# Nanobody design against a DUF2267 domain-containing protein

The target was a DUF2267 domain-containing protein from Cyanophyceae.

Target sequence: MVKLFNSRSLASRQTAEKSIRATFEVLANRMYGDEAKDLAAQIPEELGQYLRGHEGENGTYMSLDEFYSAIADKAGIEVTEARDQVRAIFAVIEEAVTPGQFNHLRTNLSDEYAELFPARGAASGR

Starting nanobody, numbered sequentially along the chain: QVQLVESGGALVQPGGSLRLSCAASGFTSTVYLMRWYRQAPGKEREWVAGMLSGISVTSYEDSVKGRFTISRDDARNTVYLQMNSLKPEDTAVYYCNVYLGRDYWGQGTQVTVSS

Folding the sequences together gives this model.
Amino acid sequence: MVKLFNSRSLASRQTAEKSIRATFEVLANRMYGDEAKDLAAQIPEELGQYLRGHEGENGTYMSLDEFYSAIADKAGIEVTEARDQVRAIFAVIEEAVTPGQFNHLRTNLSDEYAELFPARGAASGR
Amino acid sequence: QVQLVESGGALVQPGGSLRLSCAASGFTSTVYLMRWYRQAPGKEREWVAGMLSGISVTSYEDSVKGRFTISRDDARNTVYLQMNSLKPEDTAVYYCNVYLGRDYWGQGTQVTVSS
């Protein structure tokens, strides 16, 4: 059986990968200390790979709006789209890491980023 | 307008298998979180499995690991939940969820595991 190439599916996947990479690269620059290394150790390699290689470049202050704008620029998307995608990616991070690691990330990014760390009740589960 | 339509719920015997489907439409982002939740009578809705669009990153609640598999057909924009080795405890209404800036929910499909 021969699997035929689907250009729409390939382009969509490539676009998604660009946005995901942009998110983690900007996140790696924003995080302080060894947080990127600690986070990469707990998330799937498909995501964690984008956190590596930034060890001398981290600790750059960014407001939340600047964070979204930097991601939007890198990904070639609108800021509102970047915000929505980043929120989905952080939900994945929450599902992948221990509650303690997720709280450490929240503290590392400060209260400015609170909308990425909503208080989840029992109904949300993980 | 975002629409999520679940299907595939049925009555099955313990140890049986079932595949749920969720047809998704009405959004254009290439990055979003697809999830399955379930709610048993008298209980709170609980997360079951999740999958990030565009990349093969999946996650599962501990009680379903090794038995349930989430997957996606990109061409049909359809998410599946393959459920194997079903137990009476898996009886619930199963809801498809998409998270993109906010939660979008389907109306649910009933799964009943009983002799």
């Amino acid at each position: 059986m021969v699997k035929l190439f689907n250009s729409r599916s390939l382009a969509s996947r490539q676009t998604a990968e660009k946005s995901i990479r942009a998110t983690f690269e900007v996140l790696a620059n924003r995080m302080y200390g060894d947080e990127a290394k600690d986070l990469a150790a707990q998330i799937p390699e498909e995501l964690g790979q984008y956190l590596r290689g930034h060890e001398g470049e981290n600790g750059t202050y960014m407001s939340l709006d600047e964070f979204y704008s930097a991601i939007a620029d890198k990904a070639g998307i609108e800021v509102t789209e970047a915000r929505d995608q980043v929120r989905a990616i952080f939900a994945v991070i929450e599902e992948a890491v221990t509650p303690g690691q997720f709280n450490h990330l929240r503290t590392n990014l400060s209260d400015e980023y609170a909308e990425l760390f909503p208080a989840r009740g029992a109904a949300s589960g993980r | 307008q975002v629409q999520l339509v679940e299907s595939g719920g049925a009555l099955v015997q313990p140890g049986g298998s079932l595949r749920l489907s969720c047809a998704a439409s009405g959004f254009t982002s290439t990055v979003y979180l697809m999830r399955w939740y379930r709610q048993a009578p008298g209980k709170e809705r609980e997360w079951v499995a999740g999958m990030l669009s565009g990349i093969s990153v999946t996650s599962y609640e501990d009680s379903v690991k090794g038995r349930f598999t989430i997957s996606r057909d990109d061409a049909r924009n359809t998410v599946y939940l393959q459920m194997n080795s079903l137990k009476p405890e898996d009886t619930a209404v199963y809801y498809c969820n998409v998270y993109l800036g906010r939660d979008y929910w389907g109306q649910g499909t009933q799964v009943t595991v009983s002799s």

All structures and binding outcomes here were computed, and none was measured experimentally.

## Round 1

With Tyr99 swapped to Leu in CDR3, the binder was predicted to bind more strongly. Tyrosine had hydrogen-bonded to target Arg87 and packed against Arg87, Ala88 and Ala91. Leucine kept only the Arg87 and Ala88 packing, and binder Leu100 lost target Asp84, so the contacts did not explain the gain. This design became the baseline.

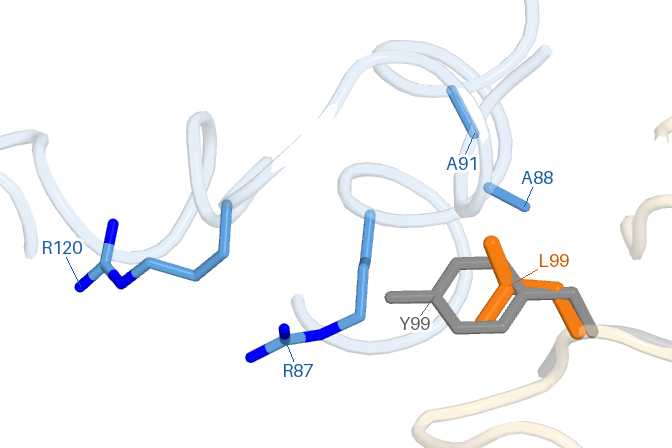
Tyr99 to Leu near target Arg87, Ala88 and Ala91, with the old side chain gray, the new one orange and target residues blue. In every panel, a dashed line is a polar contact in that particular model; some don't hold up in repeat predictions, and the text doesn't count them.

## Round 2

The binder bearing Ser53 to Thr and Ile55 to Leu, both in CDR2, outperformed the baseline in prediction. Position 53 still only grazed target Ile20, and position 55 still lay against Glu17 and Ile20. Binder Leu52 gained target Ile89, while CDR1 lost contacts with Thr15, Gln85 and Ile89. This round could not separate the two swaps, and both were carried forward.

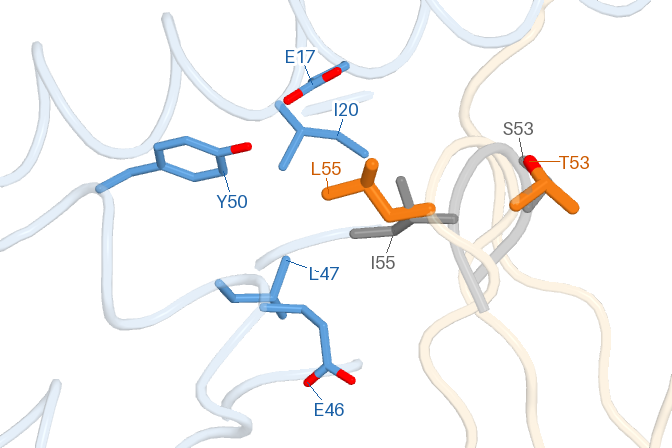
Ser53 to Thr and Ile55 to Leu, with target Glu17 and Ile20.

## Round 3

Leu55 to Arg was expected to come out far behind the baseline. Leucine had rested on target Glu17 and Ile20, whereas the arginine variant had no reliable binding pose. Despite the nearby glutamate, a long, charged side chain probably suited the surface around Ile20 poorly.

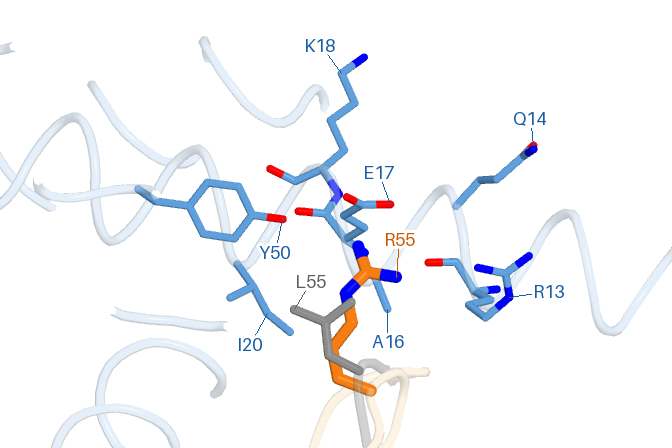
Leu55 to Arg, laid onto the earlier design's pose, near target Arg13, Glu17 and Ile20.

## Round 4

The computed outcome for Leu52 to Asn in CDR2 was a large loss. Leucine had nestled against target Leu47, Ile89 and Val92, and without it no dependable pose emerged. Burying a polar amide among these hydrophobic residues would likely cost hydrogen bonds to water without replacing them.

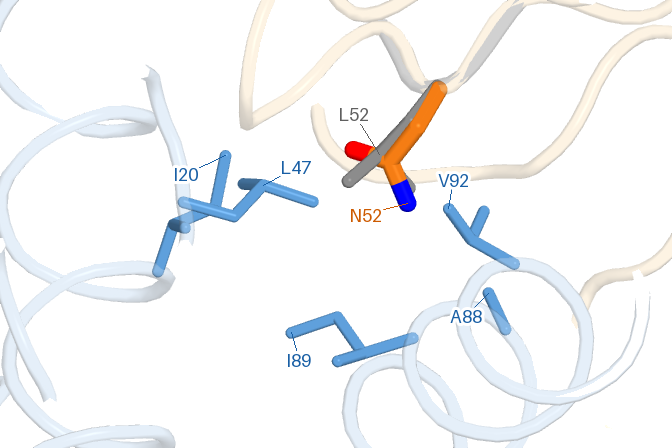
Leu52 to Asn, laid onto the earlier design's pose, near target Leu47, Ile89 and Val92.

## Round 5

Gly101 to Phe in CDR3 left the nanobody a weaker predicted binder. The glycine backbone had hydrogen-bonded to target Arg87. With phenylalanine, that bond went to Asp84 and the residue met Arg83 and Glu115. Binder Val31 regained target Ile89, but Trp47 lost Glu95 and Leu99 lost Ala88, suggesting that the bulky ring shifted the interface.

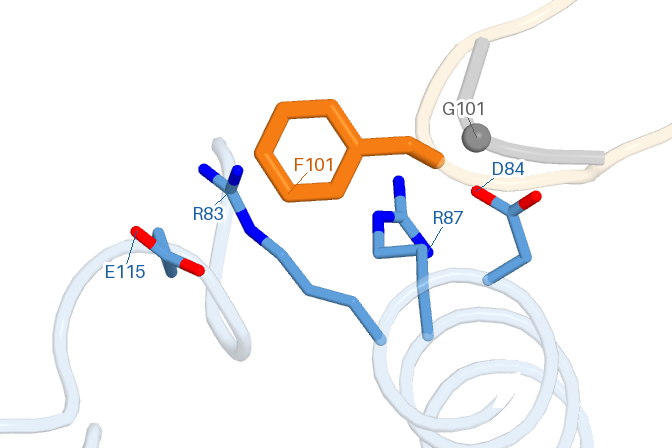
Gly101 to Phe, with target Arg83, Asp84, Arg87 and Glu115.

## Round 6

For the Thr53 to Ser variant, predicted affinity fell. Both residues only brushed target Ile20, and binder Val31 regained Ile89, so contacts offered no clear explanation. This reversal showed that Thr53 helped in the presence of Leu55, perhaps because its branched side chain steadied CDR2.

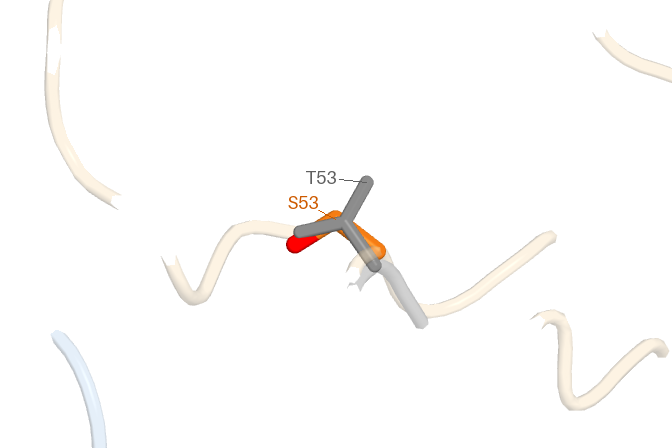
Thr53 to Ser, with no target residue close enough to be drawn.

## Round 7

With Tyr32 swapped to Arg in CDR1 and Ser59 to Gly in CDR2, the binder was predicted to bind far less strongly. Tyr32 had skimmed target Ala88, and Ser59 had hydrogen-bonded to Glu95. The variant could not be placed reliably. The new charge, the missing hydroxyl or both might have been responsible.

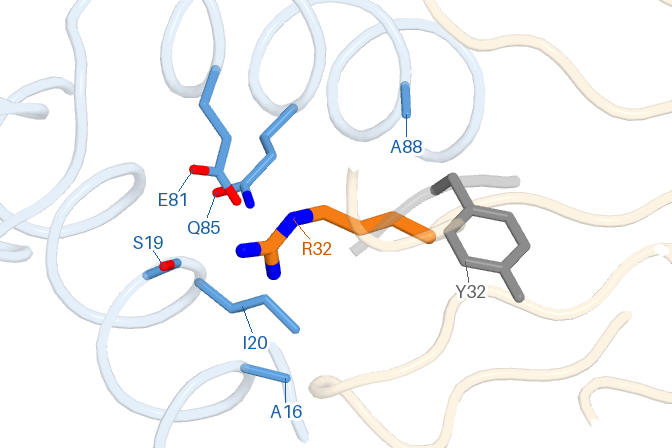
Tyr32 to Arg, laid onto the earlier design's pose, near target Gln85 and Ala88.

## Round 8

The binder bearing Thr30 to Ile in CDR1 outperformed the baseline in prediction. Threonine had made only glancing contact with target Ser12, Thr15, Ala16 and Gln85, whereas isoleucine packed against Thr15. Replacing a hydroxyl with an ethyl group probably let it cover this helix more snugly. Ile30 joined the baseline.

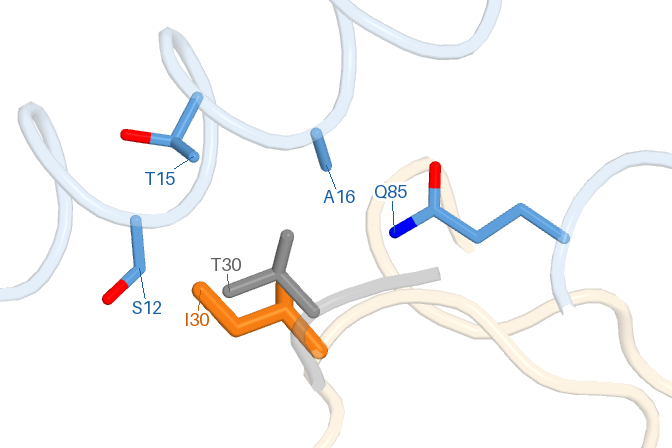
Thr30 to Ile, with target Ser12, Thr15, Ala16 and Gln85.

## Round 9

Val31 to His in CDR1 was expected to finish far behind the baseline. Valine had fitted against target Ala16, Ile20 and Gln85, but histidine yielded no trustworthy pose. Its larger, polar ring probably did not fit this space between helices.

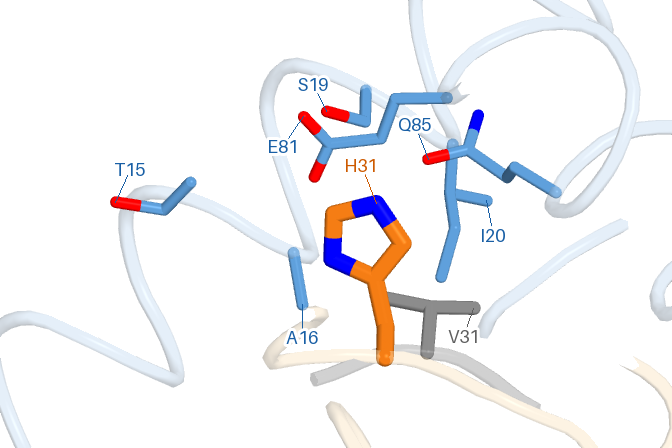
Val31 to His, with target Ala16, Ile20 and Gln85.

## Round 10

The computed outcome for Asp103 to Glu in CDR3 was a wash. Aspartate had touched Ala123 near the target's C-terminus, while glutamate made no lasting contact. That peripheral contact apparently mattered little, and the baseline kept Asp103.

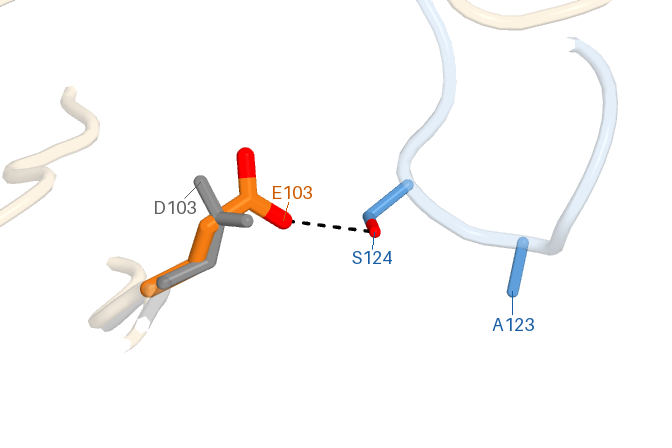
Asp103 to Glu, with target Ala123 and Ser124.

## Round 11

Gly50 to Ser in CDR2 left the nanobody a stronger predicted binder. Glycine had made no consistent target contact, while serine hydrogen-bonded to Glu95. A small hydroxyl group likely supplied a partner for that carboxylate without crowding it. Ser50 was carried forward.

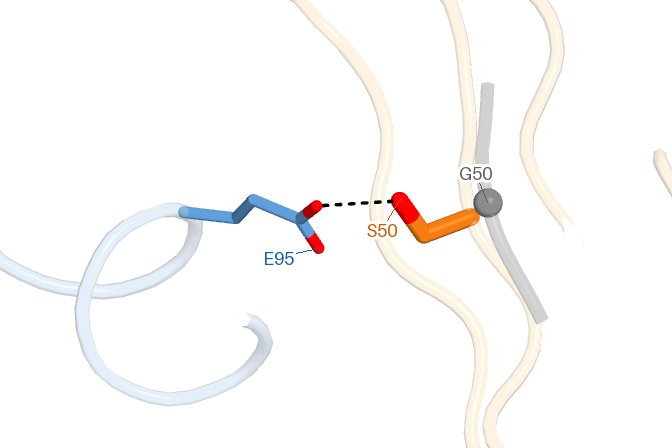
Gly50 to Ser, with target Glu95.

## Round 12

For the Val57 to Ile variant in CDR2, predicted affinity stayed about level. Isoleucine kept valine's packing against target Pro44 and Leu47 and also reached Glu46. Either branched hydrophobic residue seemed sufficient here, and Val57 stayed.

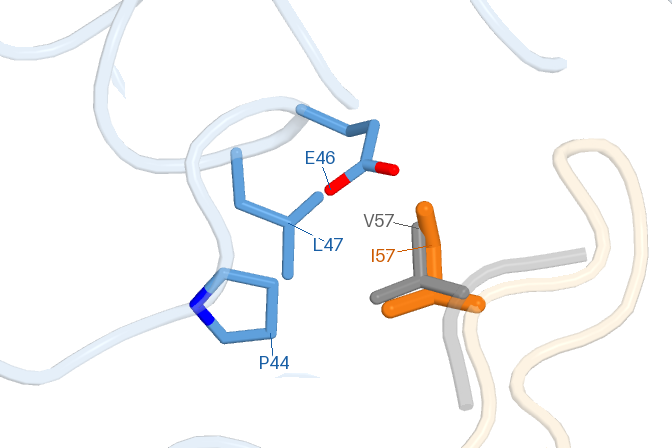
Val57 to Ile, with target Pro44, Glu46 and Leu47.

## Round 13

With Leu33 swapped to Thr in CDR1, the binder was predicted to bind less strongly. Leucine had covered target Ala91 and Val92. Threonine instead packed against Ala88 and hydrogen-bonded to its backbone, and binder Leu52 also picked up Ala88. These additions apparently did not repay the lost hydrophobic coverage.

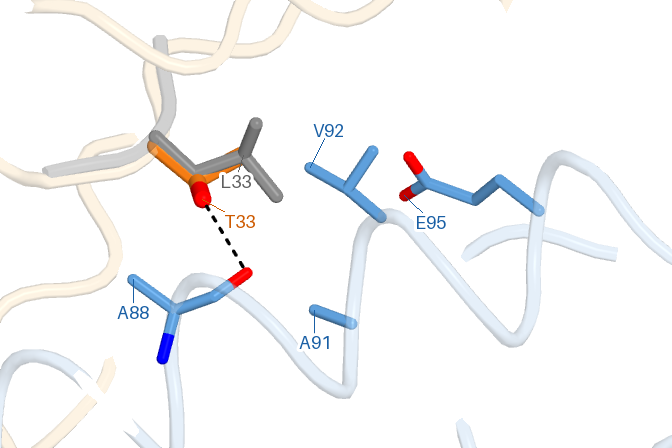
Leu33 to Thr, with target Ala88, Ala91 and Val92.

## Round 14

The binder bearing Leu99 to Pro fell far short of the baseline in prediction. By this stage leucine only brushed target Arg87, Ala88 and Ala91. Proline grazed just Ala91, and binder Gly101 lost its backbone hydrogen bond to Arg87. Unlike tyrosine or leucine, proline constrains the backbone with its ring, which may have distorted CDR3.

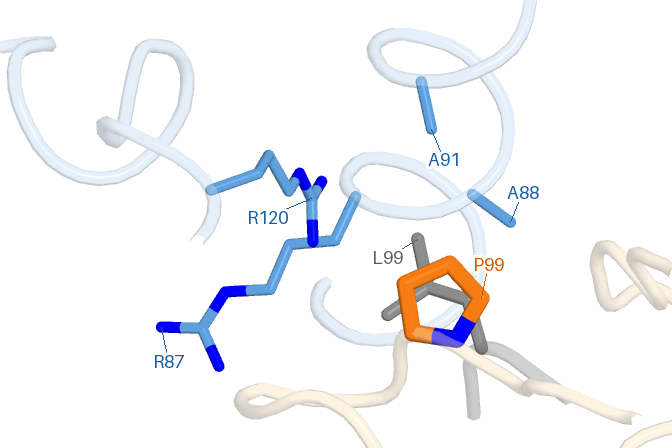
Leu99 to Pro, with target Arg87, Ala88 and Ala91.

## Round 15

Gly54 to Glu in CDR2 was expected to come out behind the baseline. Glycine had lightly touched target Arg13 and Ala16. Glutamate added only a faint contact with Ser12 and formed no salt bridge with Arg13. The contacts left the loss unexplained, though the loop may have needed glycine's flexibility.

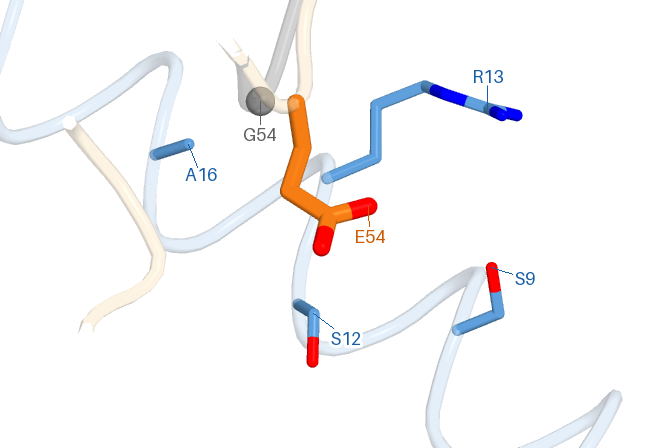
Gly54 to Glu, with target Ser12, Arg13 and Ala16.

## Round 16

The computed outcome for Leu55 to Lys was a large loss. Leucine had packed against target Arg13, Glu17 and Ile20. Lysine lost Arg13, kept the other two and reached Glu46, forming a salt bridge with Glu17 and a hydrogen bond to Tyr50. As with arginine, the cost of bringing a charge onto this partly hydrophobic surface may have outweighed any polar pairing.

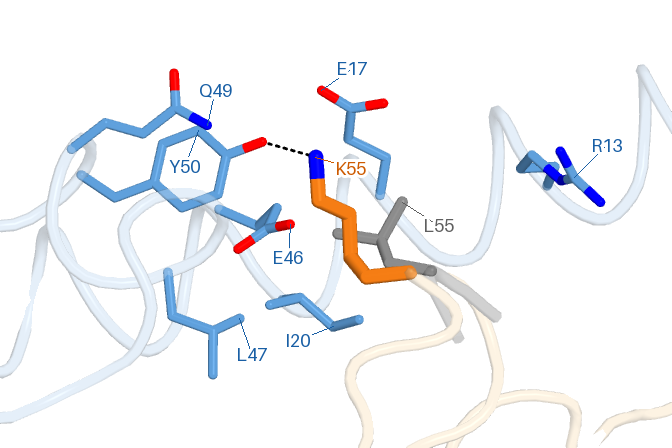
Leu55 to Lys, with target Arg13, Glu17, Ile20, Glu46 and Tyr50.

## Final design

The best design came from round 11 and carried Thr30 to Ile, Gly50 to Ser, Ser53 to Thr, Ile55 to Leu and Tyr99 to Leu. It was predicted to bind far better than the starting nanobody, with a confidently modelled interface.

Final sequence: QVQLVESGGALVQPGGSLRLSCAASGFTSIVYLMRWYRQAPGKEREWVASMLTGLSVTSYEDSVKGRFTISRDDARNTVYLQMNSLKPEDTAVYYCNVLLGRDYWGQGTQVTVSS

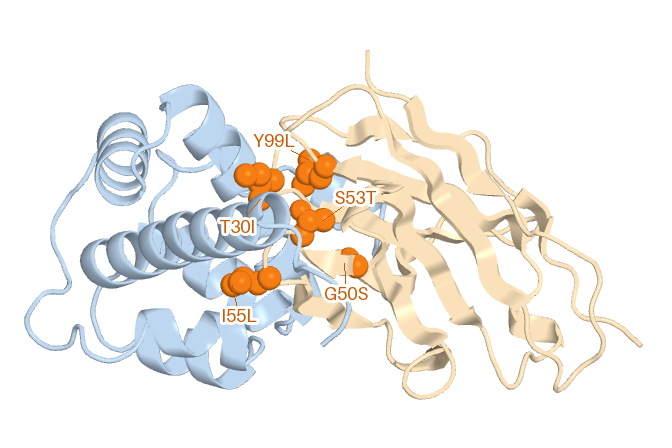
The final complex, with the target pale blue, the binder pale orange and side chains that differ from the start as orange spheres.

## What the target wants from a binder

The predictions favored aliphatic side chains across the target's helices. Binder Ile30 covered Ser12 and Thr15, Val31 sat against Ala16, Ile20 and Gln85, and Leu33 covered Ala91 and Val92. In CDR2, Leu52 met target Leu47 and Val92, Leu55 lay along Arg13, Glu17 and Ile20, and either valine or isoleucine served at position 57 against Pro44 and Leu47.

The favored polar contacts centered on target Glu95 and Arg87. Glu95 took a salt bridge from binder Arg35, a hydrogen bond from Ser50 and packing from Trp47. Arg87 bonded to the backbone of binder Gly101, whose neighbor Leu100 rested on target Asp84. Binder Thr53, Gly54 and Leu99 were preferred despite little direct contact.

The predictions disfavored positive charge at binder position 55, polar replacements at 31, 33 and 52, proline at 99, and a bulky or charged residue in place of Gly101 or Gly54, respectively. New hydrogen bonds or salt bridges did not compensate for giving up a well-placed leucine.